# A helical minibinder against a CBM20 domain-containing protein

The starting design is a 63-residue minibinder built around three helices. It sits with its third helix against the strands of the target, a CBM20 domain-containing protein from Gammaproteobacteria.

Target sequence: MPASGRRAGSVVTVIVAKYDVGFGNSLYIRGEGAGLSWDTSVLMKNVENDVWVWTTNEMTEGMVSFKFLINDSTEHWSSGDNLSASAGETTTVSPSF

Starting binder sequence: NMSYAELLNYSPDELAEKFEEAMENYGKSDEADMQVAKLAVAMQRIAEKRLAKKKKKKGKKKQ

This is the structural model for those sequences.
């Protein structure tokens, strides 16, 4: 059956953290879902001085739960409750530490 | 690879296509990964500009 050869759309998930961590520091993300782990950090990409990004196209549905760390240090977690992002959406936050 | 400022000159459809193509090379090089990150931010910025324009256009009278 030659169904349409066109995908309905690509599912891409983006998390943007707006925070100036200062010279020599980096922002990391941990969480649950989409391959994230509370035990292993992922280094975020620094697009601008105060803009850090994590992306994936392997998340098809559901949500991720996440927080940030400065320099992969468990003593420098972002403050507040865990954050959430839905598959296929761009979620932008301004975390506090 | 293109700078963030250059990406802001493309249409949303063009950026979406570039983003999907860049994602196919995700993990293969630092340049490809950074390009994906730049595209994600540019797409968000362009979407915000379009919403702002819609609000201005919708806010005016007719008659």
């Amino acid at each position: 059956m030659p169904a349409s050869g066109r995908r309905a759309g690509s599912v891409v998930t983006v998390i943007v953290a707006k925070y100036d961590v200062g010279f020599g520091n980096s922002l990391y993300i941990r969480g649950e879902g989409a391959g994230l782990s509370w035990d292993t950090s992922v280094l975020m990409k620094n697009v601008e001085n105060d803009v850090w990004v994590w992306t994936t196209n392997e998340m098809t549905e559901g949500m991720v739960s996440f927080k940030f760390l400065i320099n992969d240090s468990t003593e420098h977690w972002s403050s507040g409750d865990n954050l959430s992002a839905s598959a296929g959406e761009t979620t932008t936050v301004s975390p506090s530490f | 690879n293109m700078s963030y400022a250059e990406l802001l000159n493309y249409s949303p459809d063009e950026l979406a296509e570039k983003f999907e193509e860049a994602m196919e090379n995700y993990g293969k090089s630092d340049e490809a990964d950074m390009q994906v990150a730049k595209l994600a931010v540019a797409m968000q910025r362009i979407a915000e500009k379009r919403l702002a324009k819609k609000k201005k256009k919708k806010g005016k009278k007719k008659q």

Along that helix, binder A37 rests against target V53, binder A40 lies against target V14, and binder Q44 forms a hydrogen bond with target T92. All structures and binding effects here are model predictions, so experiments might show something different.

Each step alters the working design, meaning the best one so far, and is compared with it. Changes always refer to binder residues.

## Step 1: E20→S, M23→V and D33→V

Think of E20→S, M23→V and D33→V together as neutral for predicted binding. In helix 2, position 20 stays off the interface, while V23 reaches target V12, which methionine did not steadily contact. In helix 3, V33 leans on target K45, which aspartate only grazed.

The binder also shifts, bringing its V41 against target V16 and its Q44 closer against target T92. The added contacts bring no net gain, and the starting sequence remains the working design.

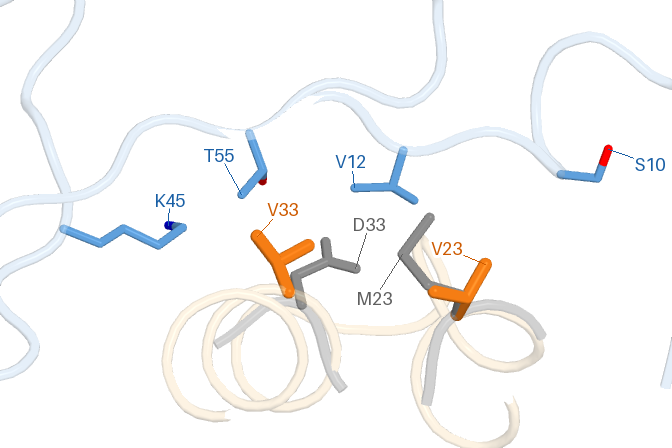
M23→V and D33→V near target S10, V12, K45 and T55, with the old binder laid onto the new pose, old side chains in gray, new ones in orange and target residues in blue. Each close-up shows one of several predicted models, with close polar atoms joined by dashes; the description keeps to bonds found in a majority of the models.

## Step 2: M34→E

Judged against the working design, the M34→E variant's predicted hold on the target is looser. Binder M34, in helix 3, only brushes target N46, and with glutamate there the binder cannot be placed reliably. So faint an original contact does little to explain the loss. The change is dropped.

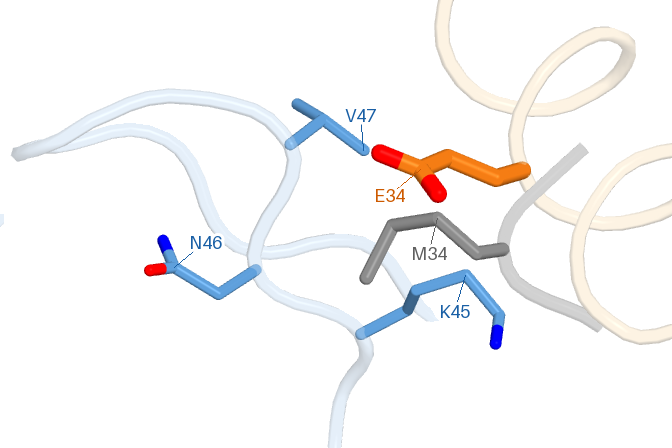
M34→E with target K45, N46 and V47.

## Step 3: Q44→Y

Where Q44→Y is made, the binder's predicted affinity is preserved. The glutamine's hydrogen bond to target T92 gives way to a tyrosine lying against the same residue. The even trade suggests that this hydrogen bond is replaceable. The working design keeps Q44.

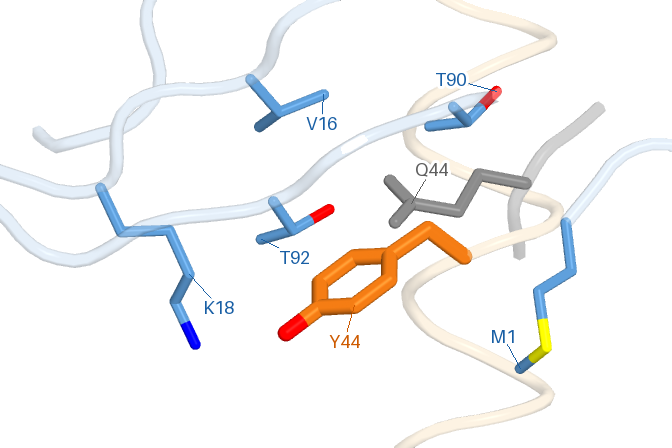
Q44→Y with target V16, K18, T90 and T92.

## Step 4: D30→E

According to the prediction, D30→E makes the binder better at holding the target. The aspartate in helix 3 has no lasting contact, whereas glutamate forms a salt bridge with target K45. The charge is the same, so the extra methylene probably supplies the necessary reach. Binder V41 also settles against target V16. E30 joins the working design.

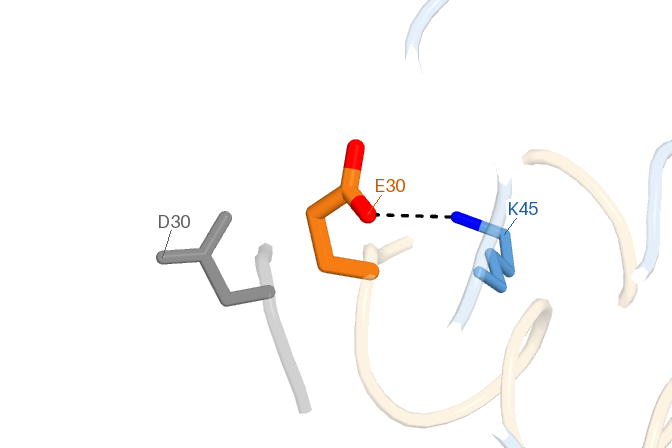
D30→E with target K45.

## Step 5: M23→K

Think of M23→K as an upgrade to predicted binding. By now binder M23 lies against target V12, and lysine keeps that contact, presumably through the hydrocarbon part of its flexible side chain.

The new interaction is some distance away, a salt bridge between binder E48 and target K18. A small adjustment of the whole binder may be responsible, since the local contact does not explain the gain. K23 is carried forward.

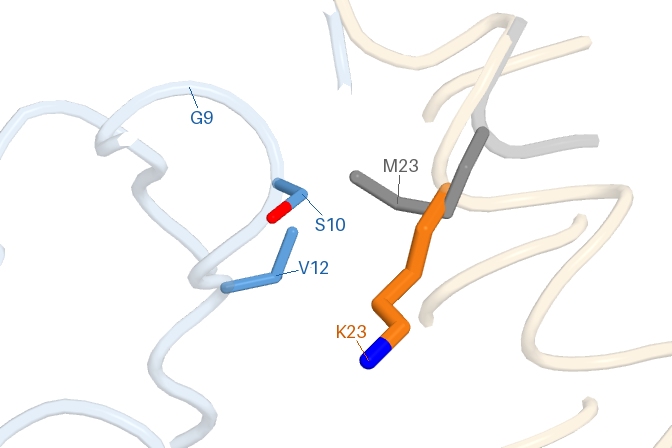
M23→K with target G9, S10 and V12.

## Step 6: A37→I

Judged against the working design, the A37→I variant has a looser modelled grip. Alanine meets only target V53, while isoleucine also reaches target K45 and T55. Farther along helix 3, however, binder K38 loses target V47 and binder V41 loses target V16.

In these surroundings the larger, branched side chain may prop the helix away from the strands, gaining contact locally at its neighbours' expense. A37 stays.

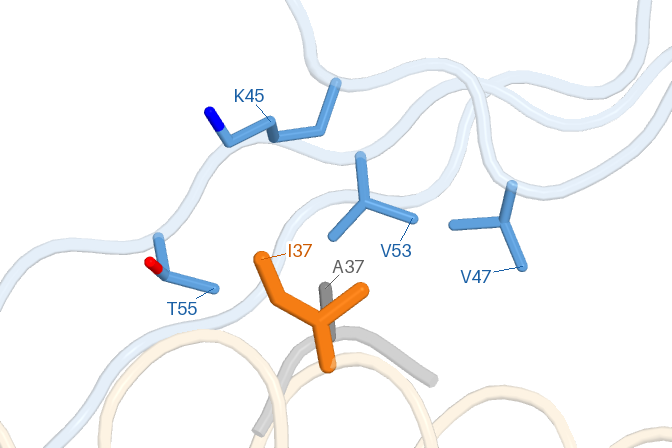
A37→I with target K45, V47, V53 and T55.

## Step 7: M34→E

Where M34→E is made in the current working design, expected affinity is about the same. Binder M34 now lies against target K45, and glutamate does likewise without forming a salt bridge. Binder K38 loses its contact with target V47.

The same change was harmful in step 2, before E30 and K23 were present, so those residues may make the interface more tolerant. With nothing gained, M34 is retained.

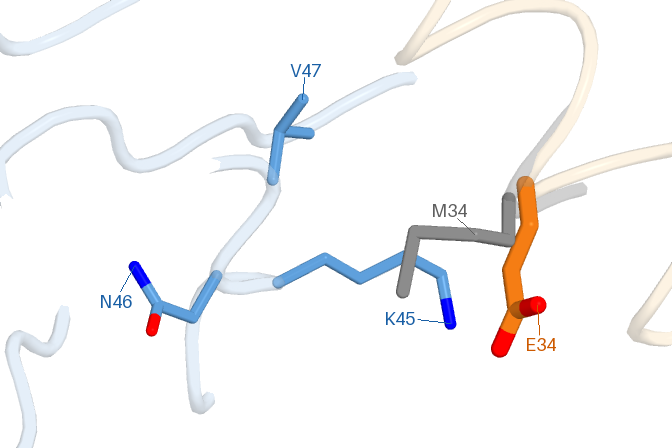
M34→E with target K45, N46 and V47.

## Step 8: Q44→V and R50→E

According to the prediction, Q44→V with R50→E leaves the binder better at holding the target. Valine gives up the glutamine's hydrogen bond and close contact with target T92, and only skims target T90 and T92. Position 50, later in helix 3, has no steady contact as either residue.

These contacts do not account for the gain. A compact side chain at 44 could ease the fit, or the charge reversal at 50 could suit the lysine-rich end of the binder, but their effects cannot be separated. Both enter the working design.

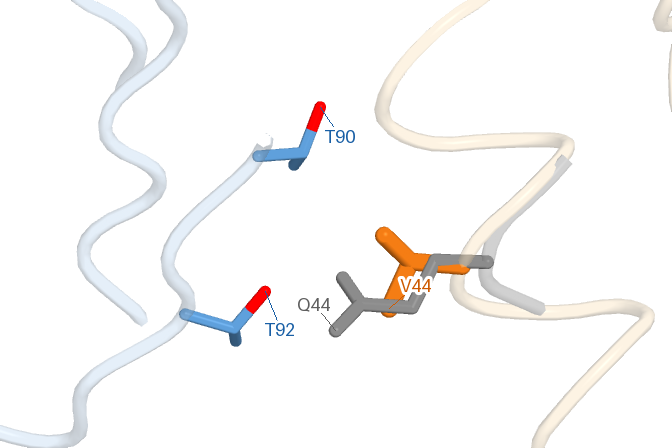
Q44→V with target T90 and T92.

## Step 9: E20→L and Y26→D

Think of E20→L with Y26→D as a large downgrade to predicted binding. Binder E20 is off the interface. Binder Y26, in the loop between helices 2 and 3, nestles against target V12, T55, T56 and N57, with hydrogen bonds to the T55 side chain and the backbone of T55 and T56.

The variant has no dependable placement. Swapping a broad aromatic ring for a short, charged group is the likelier cause, although the change at 20 may contribute. Neither is kept.

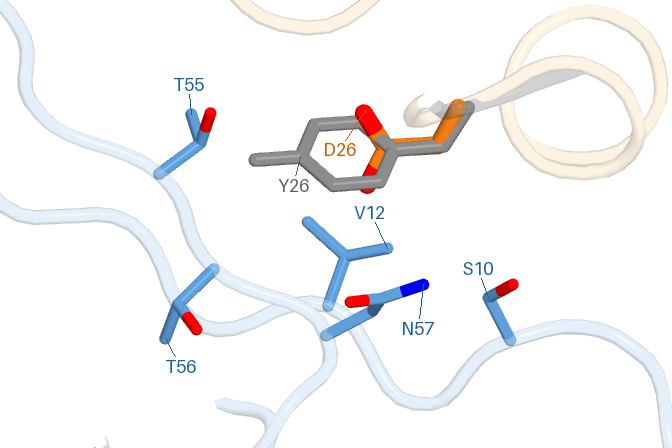
Y26→D with target S10, V12, T55, T56 and N57, the variant laid onto the earlier design's pose.

## Step 10: A16→E, A37→I and V41→A

Judged against the working design, the variant with A16→E, A37→I and V41→A has a firmer predicted hold. Position 16, in helix 2, stays clear of the target. Binder I37 adds target K45 to the existing V53 contact, while shrinking binder V41 to alanine gives up target V16 and V51 but keeps V47.

Elsewhere, binder V44 now meets target V16 and K18, and binder Y4 hydrogen-bonds to target E48. Binder K38 leaves target V47, binder A40 eases away from target V14, and binder Y26 loses its bond to the target's T56 backbone.

Isoleucine alone was unfavourable in step 6. A smaller residue one helical turn away may let the helix accommodate it, though E16 and the step 8 changes also distinguish the two cases. All three changes are carried forward.

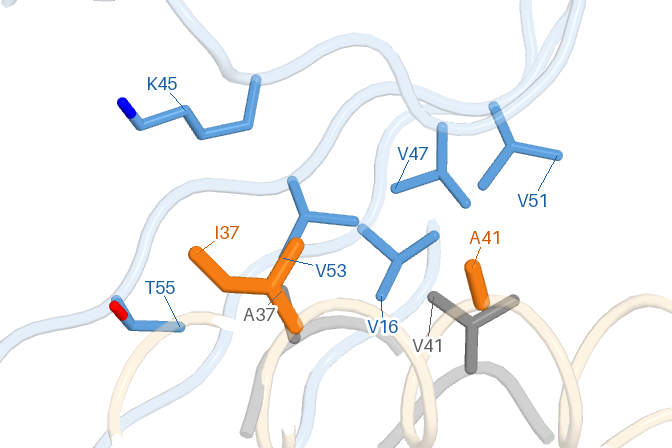
A37→I and V41→A with target V16, K45, V47, V51, V53 and T55.

## Step 11: I37→L

Where I37→L is made, the binder's computed affinity slips. Leucine keeps the contacts with target K45 and V53 and adds target T55. The two side chains are equal in size and similarly hydrophobic but branch at different points, so shape is the probable difference. As in step 6, reaching target T55 from this position accompanies a poorer result. I37 stays.

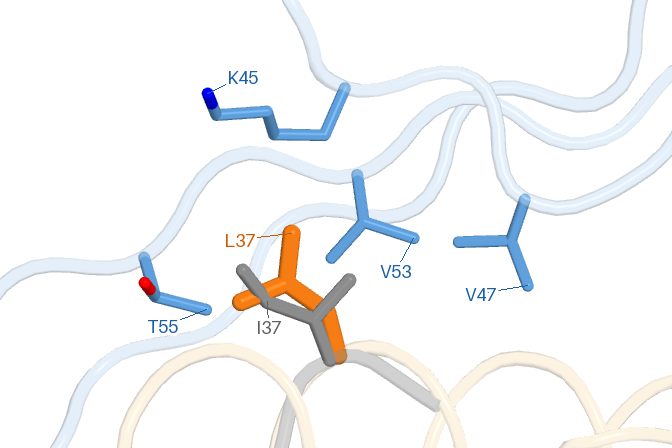
I37→L with target K45, V47, V53 and T55.

## Step 12: K23→F

According to the prediction, K23→F makes the binder much worse at holding the target. Phenylalanine still touches target V12, and binder Y26 regains its bond to the target's T56 backbone, but binder V44 loses target K18.

These modest differences hardly explain so large a drop. Methionine, valine, lysine and phenylalanine can all reach target V12, so lysine's advantage may lie in its charge and tolerance of water at the rim of the interface. K23 is retained.

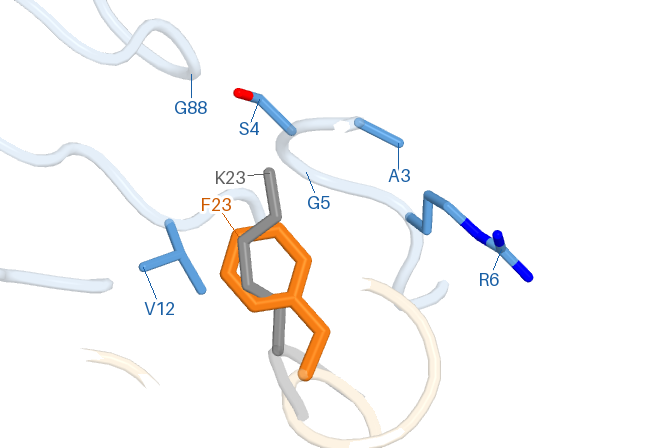
K23→F with target A3, S4, G5, R6, V12 and G88.

## Step 13: K23→M, Y26→K and V44→Y

Think of K23→M, Y26→K and V44→Y together as a major downgrade to modelled binding. The changes disturb binder K23 at target V12, binder Y26 around target T55, and binder V44 at target V16, K18 and T92. No reliable bound arrangement emerges.

Lysine cannot reproduce the ring at 26, and methionine reverses the gain of step 5. Tyrosine at 44 was tolerated in step 3, but the helix has changed since. The blame cannot be assigned to one change, and all are discarded.

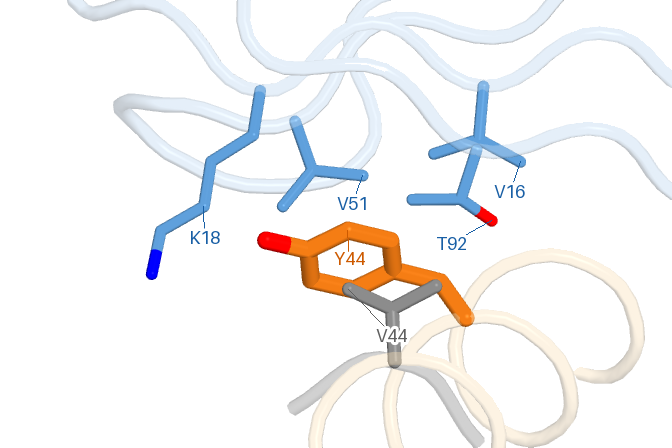
V44→Y with target V16, K18, V51 and T92.

## Step 14: L15→M, K23→M and Y26→L

Judged against the working design, the variant with L15→M, K23→M and Y26→L has a far looser predicted hold. Binder L15, in helix 2, has no regular contact to lose, and methionine at 23 again replaces the lysine beside target V12. Leucine at 26 is hydrophobic but lacks the flat ring and hydroxyl that tyrosine brings to the patch around target T55.

The binder's position becomes uncertain. Hydrophobicity alone may be insufficient at 26, though the accompanying changes cloud that reading. The working design is unchanged.

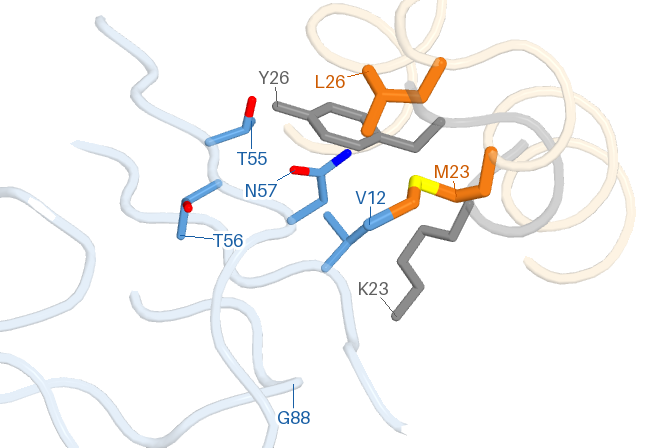
Y26→L and K23→M with target V12, T55, T56, N57 and G88.

## Step 15: A40→E

Where A40→E is made, predicted affinity falls steeply. Alanine only lightly touches target V14 and V16. Glutamate presses against target V14 and T90 and hydrogen-bonds to T90, while binder V44 loses target K18.

A carboxylate beside these valines probably gives up more favourable interaction with water than the hydrogen bond repays, and its bulk may also displace the helix. A40 stays.

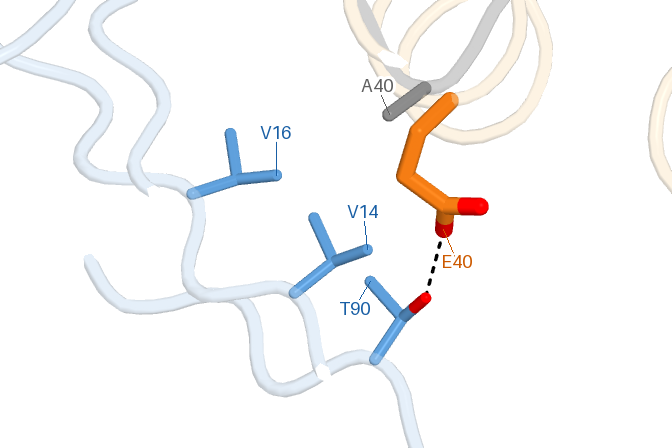
A40→E with target V14, V16 and T90.

## Step 16: Y26→W and E48→S

According to the prediction, Y26→W with E48→S makes the binder far worse at holding the target. Tryptophan is aromatic, but it is larger than tyrosine and lacks its hydroxyl, so it may fit poorly around target T55. Serine removes the charge that pairs binder E48 with target K18.

The model finds no convincing way to seat this variant. Both ends of the interface are altered, so either change could be responsible, and neither is adopted.

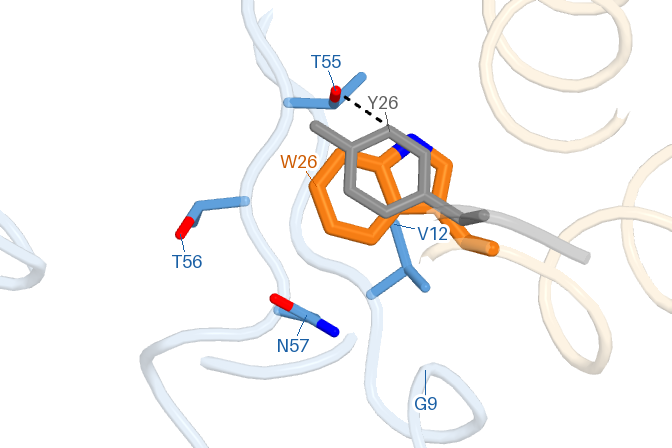
Y26→W with target G9, V12, T55, T56 and N57.

## The resulting design

The best design overall comes from step 10. It carries A16→E, M23→K, D30→E, A37→I, V41→A, Q44→V and R50→E. Its predicted binding is far better than the starting design's, and its interface is modelled with confidence.

Final binder sequence: NMSYAELLNYSPDELEEKFEEAKENYGKSEEADMQVIKLAAAMVRIAEKELAKKKKKKGKKKQ

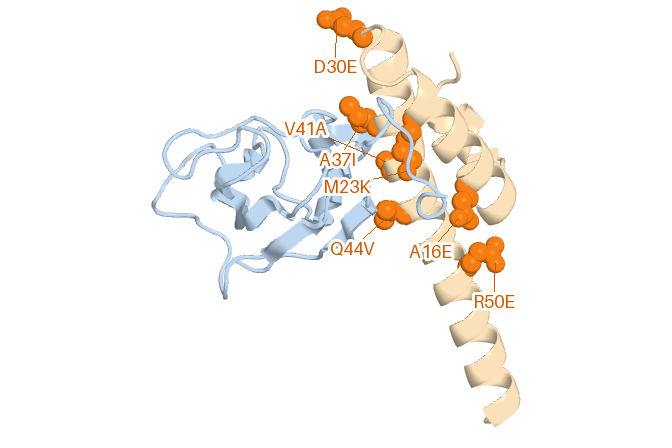
The whole final complex, with the target in pale blue, the binder in pale orange and side chains that differ from the start as orange spheres.

## What this target wants from a binder

The predictions favour a helix with closely fitting nonpolar side chains across the target's strands. Binder I37 covers target K45 and V53, binder A41 meets target V47, and binder V44 lies against target V16, K18 and T92. Positions 37 and 41 are best considered together, since isoleucine appears in an improved design only alongside the smaller A41. Alanine is favoured over glutamate at 40.

At one end, the predictions favour binder K23 beside target V12 and binder Y26 over target V12 and T55 through N57, hydrogen-bonded to T55. Every variant lacking that tyrosine fares much worse, although each carries other changes too.

At the other end, the favoured design has complementary polar groups. Binder E48 pairs with target K18, binder R45 forms salt bridges with target E48 and D50 despite lying near the like-charged target K18, and binder Y4 touches target V47 and hydrogen-bonds to target E48. Glutamate is also preferred to aspartate at binder position 30, though its salt bridge to target K45 is not among the final contacts.

The predictions argue against phenylalanine at 23, leucine at 37, glutamate at 40 and giving up Y26. They also caution against enlarging a side chain just to touch more of the target, because here such local gains often come with lost contacts farther along the helix.